Editing a nanobody against a Dyadobacter alpha amylase C-terminal domain

A lone tryptophan sits on a strand at one site on this target, an alpha amylase C-terminal domain-containing protein from Dyadobacter. The binder is a 126-residue nanobody. All complexes here are computer models, and all binding outcomes are predictions drawn from them, not measurements.

Target sequence: MNTEISPPSSGLQQKETALQDFLKAFMHTPASMRELQSLIEQQPDLLLGDHYWRTISQNGIDFNLPSDNDGSIGNLIAFSRISNEREVLCAINLHTQDHTAVYVTLDDSMHLSGSKMNCLYASAASPQELNVEDRNGKAVRLTVPPRGLVIYA

Starting nanobody, the first lead: QVQLVESGGGLVQAGDSLRLSCAASGRTALFSHVAWFRQAPGKEREFVAAISWSRGSTYYADSVRGRFTISKDNAKNTVNLRMNSLKSEDTAIYYCAAILILFLPNPPDPERYDYWGQGTQVTVSS

The two are predicted to dock like this:
């Protein structure tokens, strides 16, 4: 039995475009930027790891890249920057009004089940810690404010 | 709030050297890359060179490799383009541009750049 996976290039182009559009708008908002700028000044290499798009799931079982057809969760874009020492998980929520909560995949080898990821940045009040769960791989349940950015590591 | 201001353009003869500077202000800690692009009349904007803001890695278009050098002066928040062995084909408006840290970088792609300067004219006479 063969399972075909859609070519990642079209999904990657959509994620790339959406991320760039969000960041253009977000980076012109002064309040959001002060704390992010302070974080990067303290840790200039924080986001310089290899880029990995992360899959998401509403039910914690079926993980896919978000698409325009996914309604409520299709507005969440997640990616990691991975270096030798850690995974830095970033997520944006394109929804203008609603929080988006989804399971998000992590690197399977860098995290123990039951370990924690800590909030390094959130554009609005967000949980300080996320618990790493086994979901046929490693994942966290992530809640992102509307039009928000969060960074966990 | 981010501003990029180019300077150093002018009229020179083929074979001459010229140094362009890009003064960056505002939230420069959030830069991923800074690059020079150029645009000749009737042509599309063309990548020239880029430098990683924090790591200093450099990238060059094939047409300028070996002749142009991009560098960053951390004390002045400037990015410089030293242009040696100038040719008439180098005649263009030169633009400074920046990519922010959370963007997915692809230094030769002008669509990755959110901030642009107004440009400085370089004219190389034969």
């Amino acid at each position: 039995m063969n399972t075909e996976i859609s070519p990642p290039s079209s999904g990657l182009q959509q994620k790339e475009t959406a991320l760039q559009d969000f960041l253009k708008a977000f980076m012109h908002t002064p309040a959001s930027m002060r704390e992010l700028q302070s974080l990067i000044e303290q840790q200039p290499d924080l986001l310089l790891g290899d880029h990995y798009w992360r899959t998401i799931s509403q039910n914690g079982i079926d993980f896919n890249l978000p698409s325009d057809n996914d309604g409520s969760i299709g507005n969440l874009i997640a990616f990691s920057r991975i270096s030798n020492e850690r995974e830095v998980l970033c997520a944006i929520n394109l929804h203008t009004q609603d929080h988006t909560a989804v399971y998000v995949t992590l690197d399977d080898s860098m995290h123990l089940s039951g370990s924690k990821m800590n909030c390094l940045y959130a554009s609005a009040a967000s949980p300080q810690e996320l618990n790493v769960e086994d979901r046929n791989g490693k994942a966290v349940r992530l809640t992102v404010p509307p039009r928000g950015l969060v960074i966990y590591a | 709030q981010v501003q990029l201001v180019e300077s150093g353009g002018g009229l020179v003869q083929a074979g001459d050297s010229l140094r362009l500077s890009c003064a960056a202000s505002g939230r420069t800690a959030l830069f991923s890359h800074v690059a020079w692009f150029r645009q000749a009349p009737g042509k599309e904007r063309e990548f020239v060179a880029a430098i990683s803001w924090s790591r200093g890695s450099t990238y060059y278009a094939d047409s300028v490799r070996g002749r142009f050098t991009i560098s960053k002066d951390n004390a002045k928040n400037t990015v410089n383009l030293r242009m040696n062995s100038l040719k008439s084909e180098d005649t263009a408006i030169y633009y400074c541009a920046a990519i922010l840290i959370l963007f997915l970088p692809n230094p030769p792609d002008p669509e990755r750049y959110d901030y642009w300067g107004q440009g400085t004219q370089v004219t190389v006479s034969s």

Numbering runs sequentially along each chain, without antibody conventions. Edited residues are always the binder's, and the residues they contact are the target's.

In CDR3, Leu102 touches the target's Leu23 and Leu47 and hydrogen-bonds through its backbone to Arg81, while Asp114 rests against Lys24. Hypothetically, would Leu102Ser + Asp114Gly make binding worse or better? Worse, by prediction. The candidate has no reliable modelled pose, so its contacts are unknown, though serine plausibly offers too little to a hydrophobic patch.

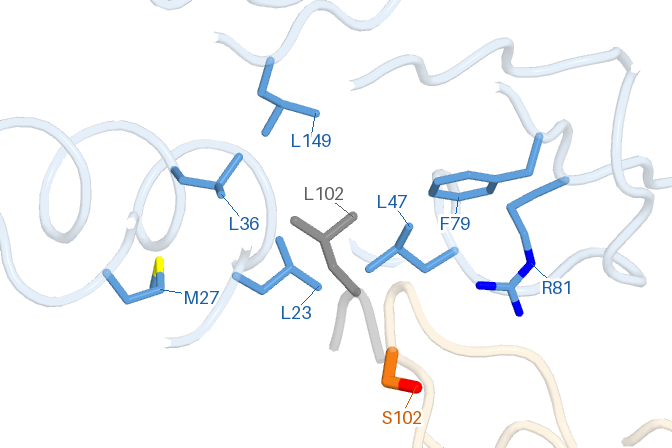
Leu102Ser near target Leu23, Leu47 and Arg81, with the old side chain gray, the new one orange and target residues blue. These views use one predicted model apiece and draw its polar contacts as dashes; some don't hold up in repeat predictions, and the text doesn't count them.

Arg27 in CDR1 touches the target's Met33, and Leu100 in CDR3 touches its Met27. Does Arg27Val + Leu100Asn + Leu102Phe improve binding? No, predicted binding is worse. The model cannot place this candidate with confidence, and no single edit can be blamed.

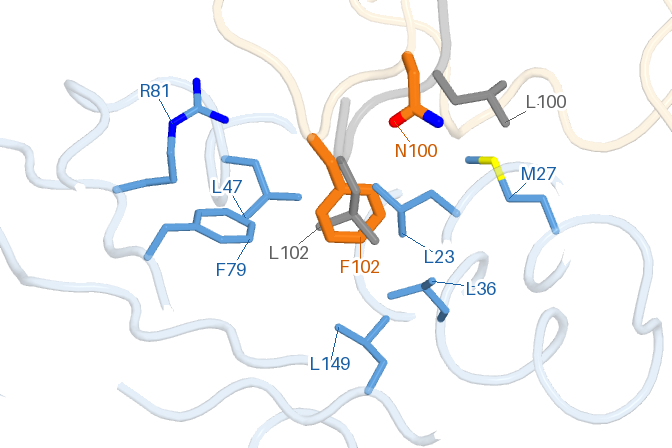
Leu102Phe and Leu100Asn near target Leu23, Met27 and Leu47.

Leu30 in CDR1 lies against the target's Leu36, Gln37 and Ile40, and Ile101 in CDR3 against Leu47. Would Leu30Phe + Ile101Leu + Asp114Ala help or hurt? It is predicted to help, and all three edits enter the current lead. Phe30 trades Ile40 for Met27 and Met33, Leu101 adds Ile40, and Ala114 only grazes Gln20 and Lys24. Broader hydrophobic contact may outweigh the loss of backbone hydrogen bonds to Arg81, though the credit cannot be divided.

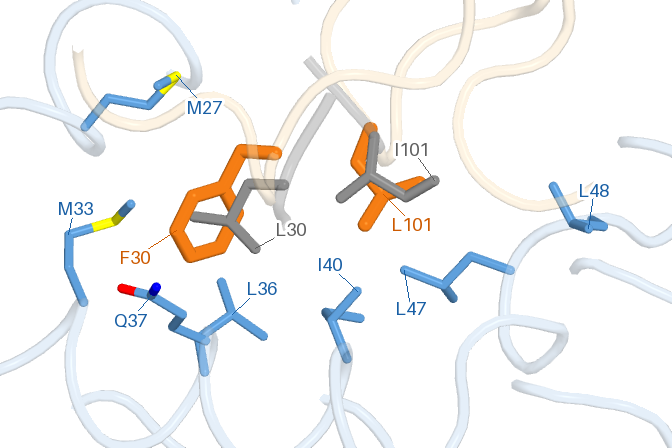
Leu30Phe and Ile101Leu near target Met27, Met33, Leu36, Ile40 and Leu47.

Phe30 now covers the target's Met27, Met33, Leu36 and Gln37. In CDR3, Phe103 touches Glu16, Leu19, Gln20 and Leu23, and Pro105 touches Arg81. Is it fair to claim that Phe30Asp + Phe103Leu + Pro105Arg beats the current lead? No, it is predicted to bind far worse, and no dependable pose emerges. Aspartate among hydrophobic residues and arginine beside Arg81 are both plausible liabilities.

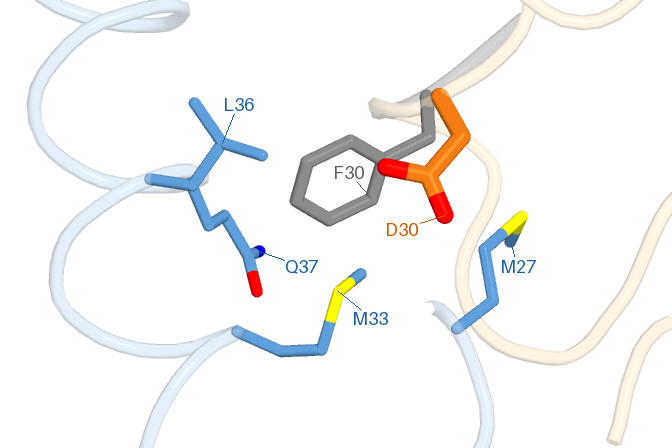
Phe30Asp, laid onto the earlier design's pose, near target Met27, Met33, Leu36 and Gln37.

Leu104 in CDR3 contacts the target's Glu16, His51 and Trp53. What is the likely effect of Leu104Arg? A large predicted gain, and the edit is carried forward. Arg104 keeps His51 and Trp53 and forms a salt bridge with Glu16. Arginine probably suits this spot because its long stem can lie against rings while its charged tip pairs with the acid.

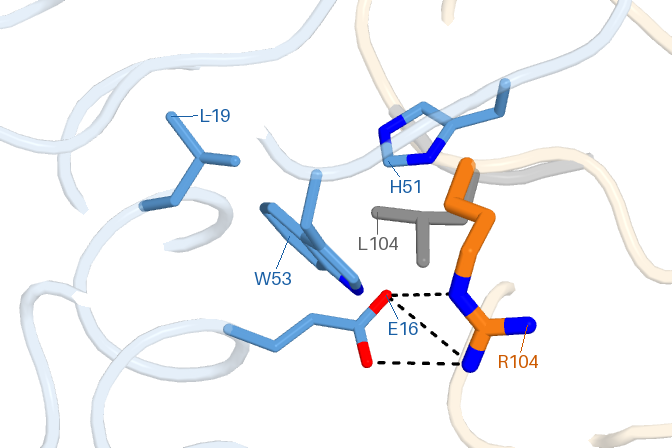
Leu104Arg near target Glu16, His51 and Trp53.

Arg112 in CDR3 also forms a salt bridge with the target's Glu16, and it hydrogen-bonds to Gln20. Would Arg112Leu make binding worse or better? Worse, the model says. Leucine merely brushes both residues, and the binder's Glu111 loses its backbone bond to Gln20. These polar partners apparently need a side chain that can bond with them.

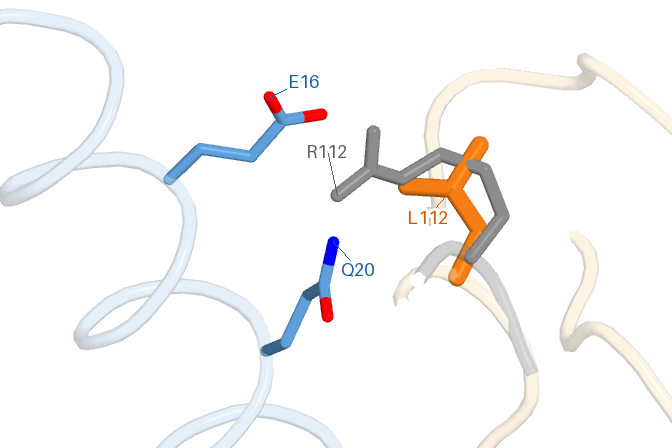
Arg112Leu near target Glu16 and Gln20.

In the current lead, Arg27 touches the target's Met33 and hydrogen-bonds to the backbone of its Met27. Does Arg27Val alone improve binding? No, predicted binding is far worse. Valine touches both methionines but cannot make that bond, and several CDR3 contacts rearrange. Hydrophobic contact alone seems insufficient here.

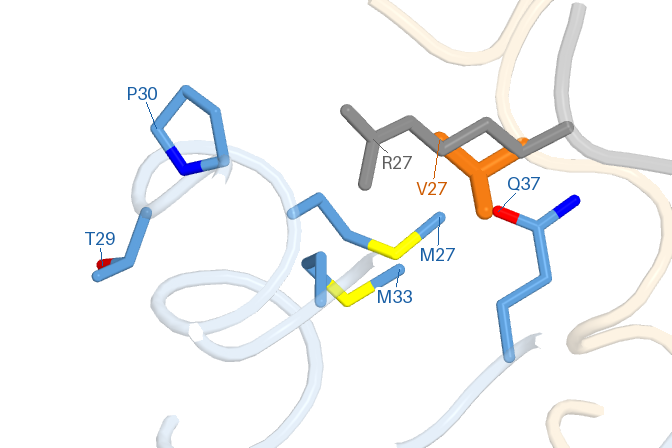
Arg27Val near target Met27, Pro30 and Met33.

Ala29 in CDR1 scarcely reaches the target's Gln37 and Ile40, and Ser54 in CDR2 scarcely reaches Leu48. Would Ala29Val + Ser54Val help or hurt? It helps in the model, and both edits join the current lead. Val29 settles against Gln37 and Ile40, and Val54 against Leu48. Each probably fills a small gap, though neither is tested alone.

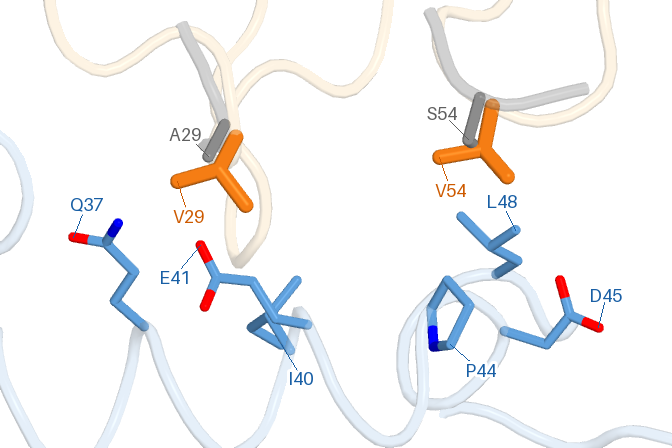
Ala29Val and Ser54Val near target Gln37, Ile40 and Leu48.

Val29 and Phe30 now share the target's Gln37 and Ile40, while Leu102 nestles among Leu23, Leu47, Phe79 and Cys90. Should we agree that Val29His + Phe30Tyr + Leu102Trp is the better binder? No, it is computed to be far worse, with no trustworthy pose. All three side chains grow, so crowding is a possible cause.

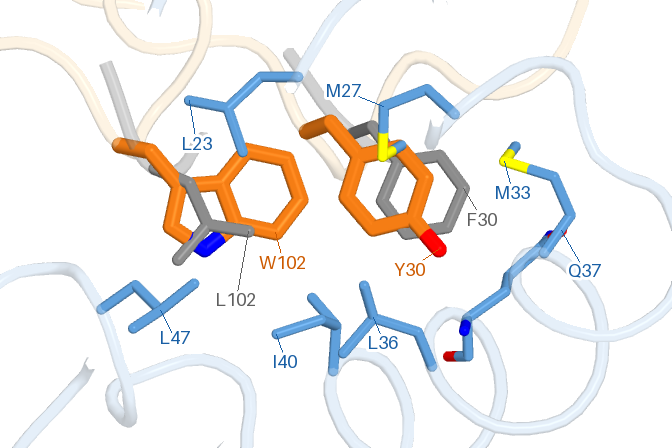
Leu102Trp and Phe30Tyr near target Leu23, Met33, Leu36 and Leu47.

Val54 touches the target's Leu48, and Ala114 meets Lys24 through close contact and a backbone hydrogen bond. What is the likely effect of Val54Ser + Ala114His? A large predicted loss. Ser54 only skims Pro44, Asp45 and Leu48, while His114 keeps both interactions with Lys24. The binder's Arg104 also loses its salt bridge and its contact with Trp53, so the damage may extend beyond the edited positions.

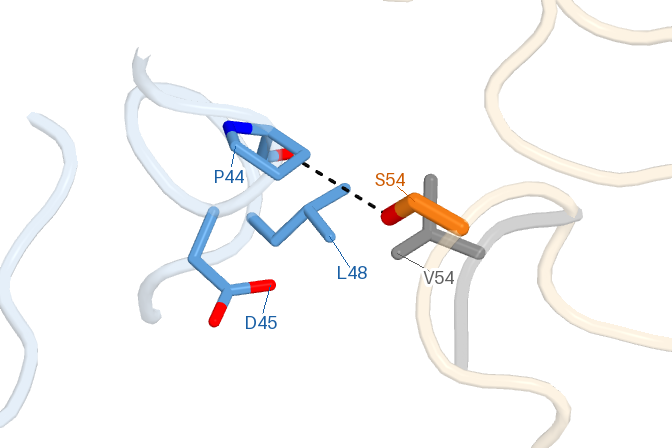
Val54Ser near target Pro44, Asp45 and Leu48.

Phe30 spans the target's Met27, Met33, Leu36, Gln37 and Ile40, and Ala114 still holds Lys24. Would Phe30Leu + Ala114Tyr make binding worse or better? Far worse, by prediction. Leu30 retains only Met33, Tyr114 touches Lys24 without the backbone bond, and the binder's Arg112 loses its bond to Gln20. Reduced coverage at 30 and added bulk at 114 could both contribute.

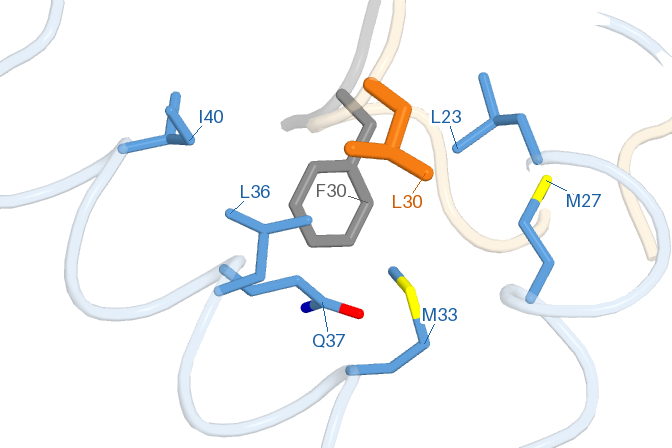
Phe30Leu near target Met27, Met33, Leu36, Gln37 and Ile40.

Arg104 pairs with the target's Glu16 beside His51 and Trp53, Pro105 touches His51 and Arg81, and Tyr115 in CDR3 grazes Lys24 and His28. Does Arg104Asn + Pro105Val + Tyr115Phe improve binding? No, modelled binding is far worse. Asn104 hydrogen-bonds to Glu16 but loses the salt bridge and Trp53, Val105 makes no lasting contact, and Phe115 stays peripheral. A short, neutral amide is probably a poor substitute for arginine, and losing proline may loosen the loop.

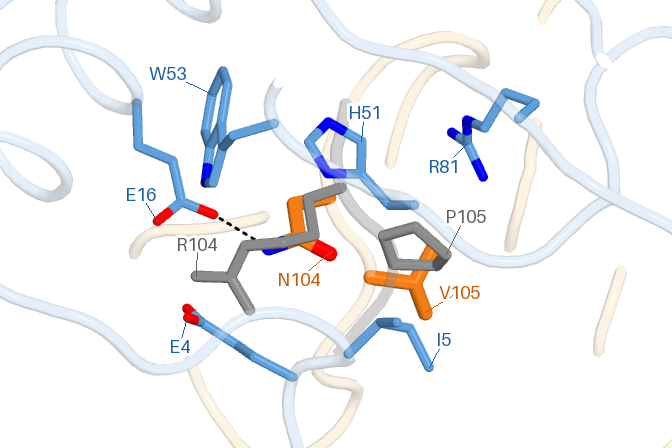
Arg104Asn and Pro105Val near target Glu16, His51, Trp53 and Arg81.

Phe30 covers the target's hydrophobic patch around Met33, and Arg104 pairs with Glu16. Would Phe30Arg + Arg104Phe help or hurt? It is predicted to hurt badly. The pose shifts, with Arg30 hydrogen-bonding to Gln37 but leaving Met27, Leu36 and Ile40. Phe104 adds Leu19 and Phe79 but cannot form a salt bridge. The ring and the charge seem better matched to their previous surroundings.

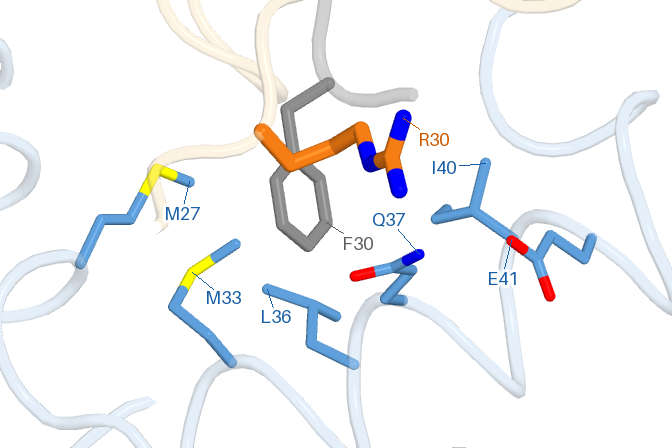
Phe30Arg near target Met27, Met33, Leu36, Gln37 and Ile40.

Arg27 rests on the target's Met33, Pro105 on His51 and Arg81, and Tyr115 lies at the fringe near Lys24 and His28. Does the claim hold that Arg27Lys + Pro105Ala + Tyr115His beats the current lead? No, it is expected to bind worse. Lys27 leaves Met33 to hydrogen-bond with Gln37, Ala105 has no stable contact, and His115 remains marginal. Keeping the charge at 27 does not preserve the contact, but any of the edits could cause the loss.

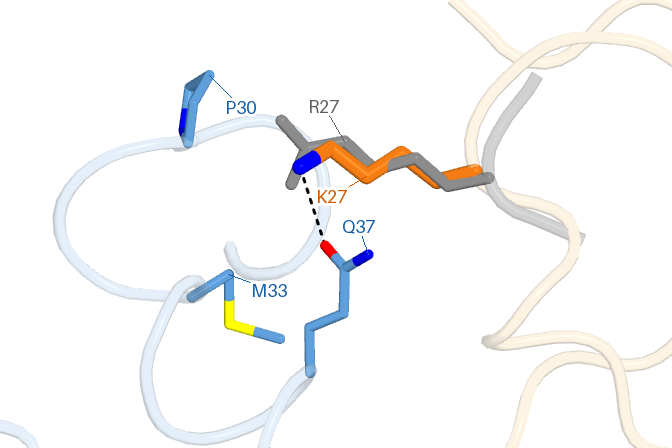
Arg27Lys near target Pro30, Met33 and Gln37.

Phe103 lies against the target's Gln20 and Leu23. What is the likely effect of Phe103Thr? A predicted loss. Threonine keeps Gln20 but misses Leu23, and the neighboring Arg104 and Pro105 lose Trp53 and Arg81 respectively. The ring probably both covers Leu23 and helps position the loop.

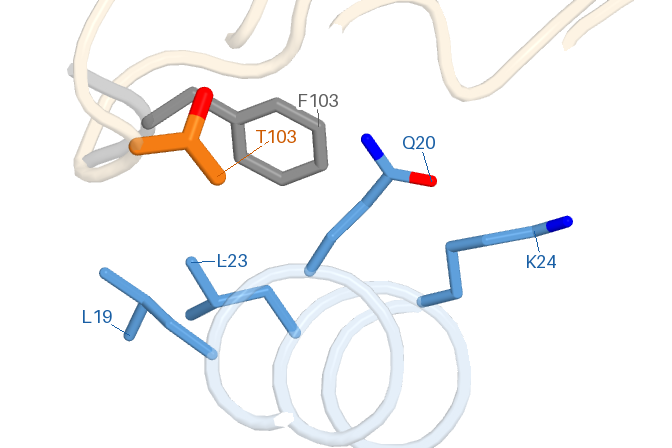
Phe103Thr near target Gln20 and Leu23.

Arg27 touches the target's Met33. Would Arg27Glu make binding worse or better? Far worse, in the model. Glutamate still touches Met33, so that contact does not explain the result. Elsewhere, Phe30 loses Ile40 and Pro105 loses Arg81. Together with the valine and lysine candidates, this suggests that arginine's particular reach and charged tip help seat the binder.

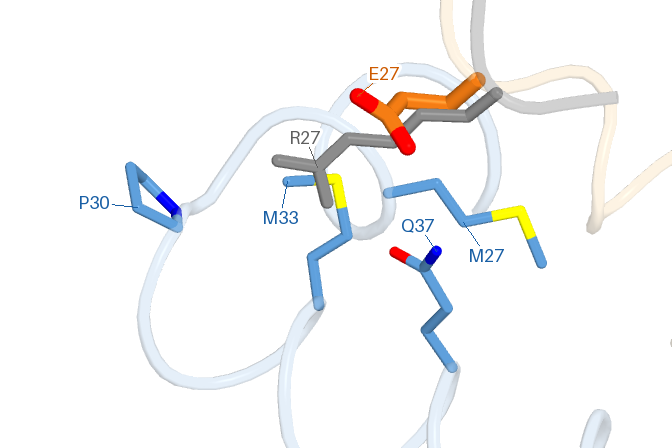
Arg27Glu near target Met27, Pro30 and Met33.

The best design overall carries Ala29Val + Leu30Phe + Ser54Val + Ile101Leu + Leu104Arg + Asp114Ala. Its interface is confidently modelled, and it is predicted to bind far better than the starting nanobody.

Final sequence: QVQLVESGGGLVQAGDSLRLSCAASGRTVFFSHVAWFRQAPGKEREFVAAISWVRGSTYYADSVRGRFTISKDNAKNTVNLRMNSLKSEDTAIYYCAAILLLFRPNPPDPERYAYWGQGTQVTVSS

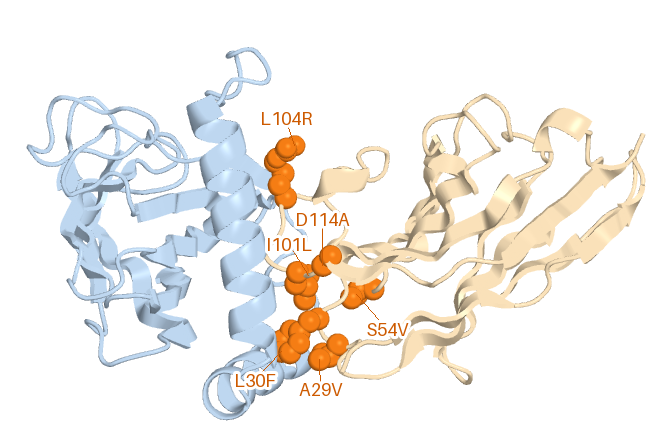
The final complex, with the target pale blue, the binder pale orange and side chains that differ from the start as orange spheres.

For this target, the predictions favor hydrophobic coverage alongside well-placed arginines. The binder's Phe30 spans the helical patch from Met27 to Ile40, leucines at 100 to 102 cover Met27, Ile40, Leu47 and Leu23, and Phe103 lies over Gln20 and Leu23. Valines at 29 and 54 meet Ile40 and Leu48. Arginines at 104 and 112 pair with the target's Glu16, with Arg104 also lying against His51 and Trp53, and Arg27 does better than every replacement tried.

The predictions argue against replacing those arginines or shrinking Phe103. Less certainly, because the edits come in combinations, they favor keeping Pro105 and a small residue at 114, and avoiding a charge at 30 or either serine or a bulky ring at 102.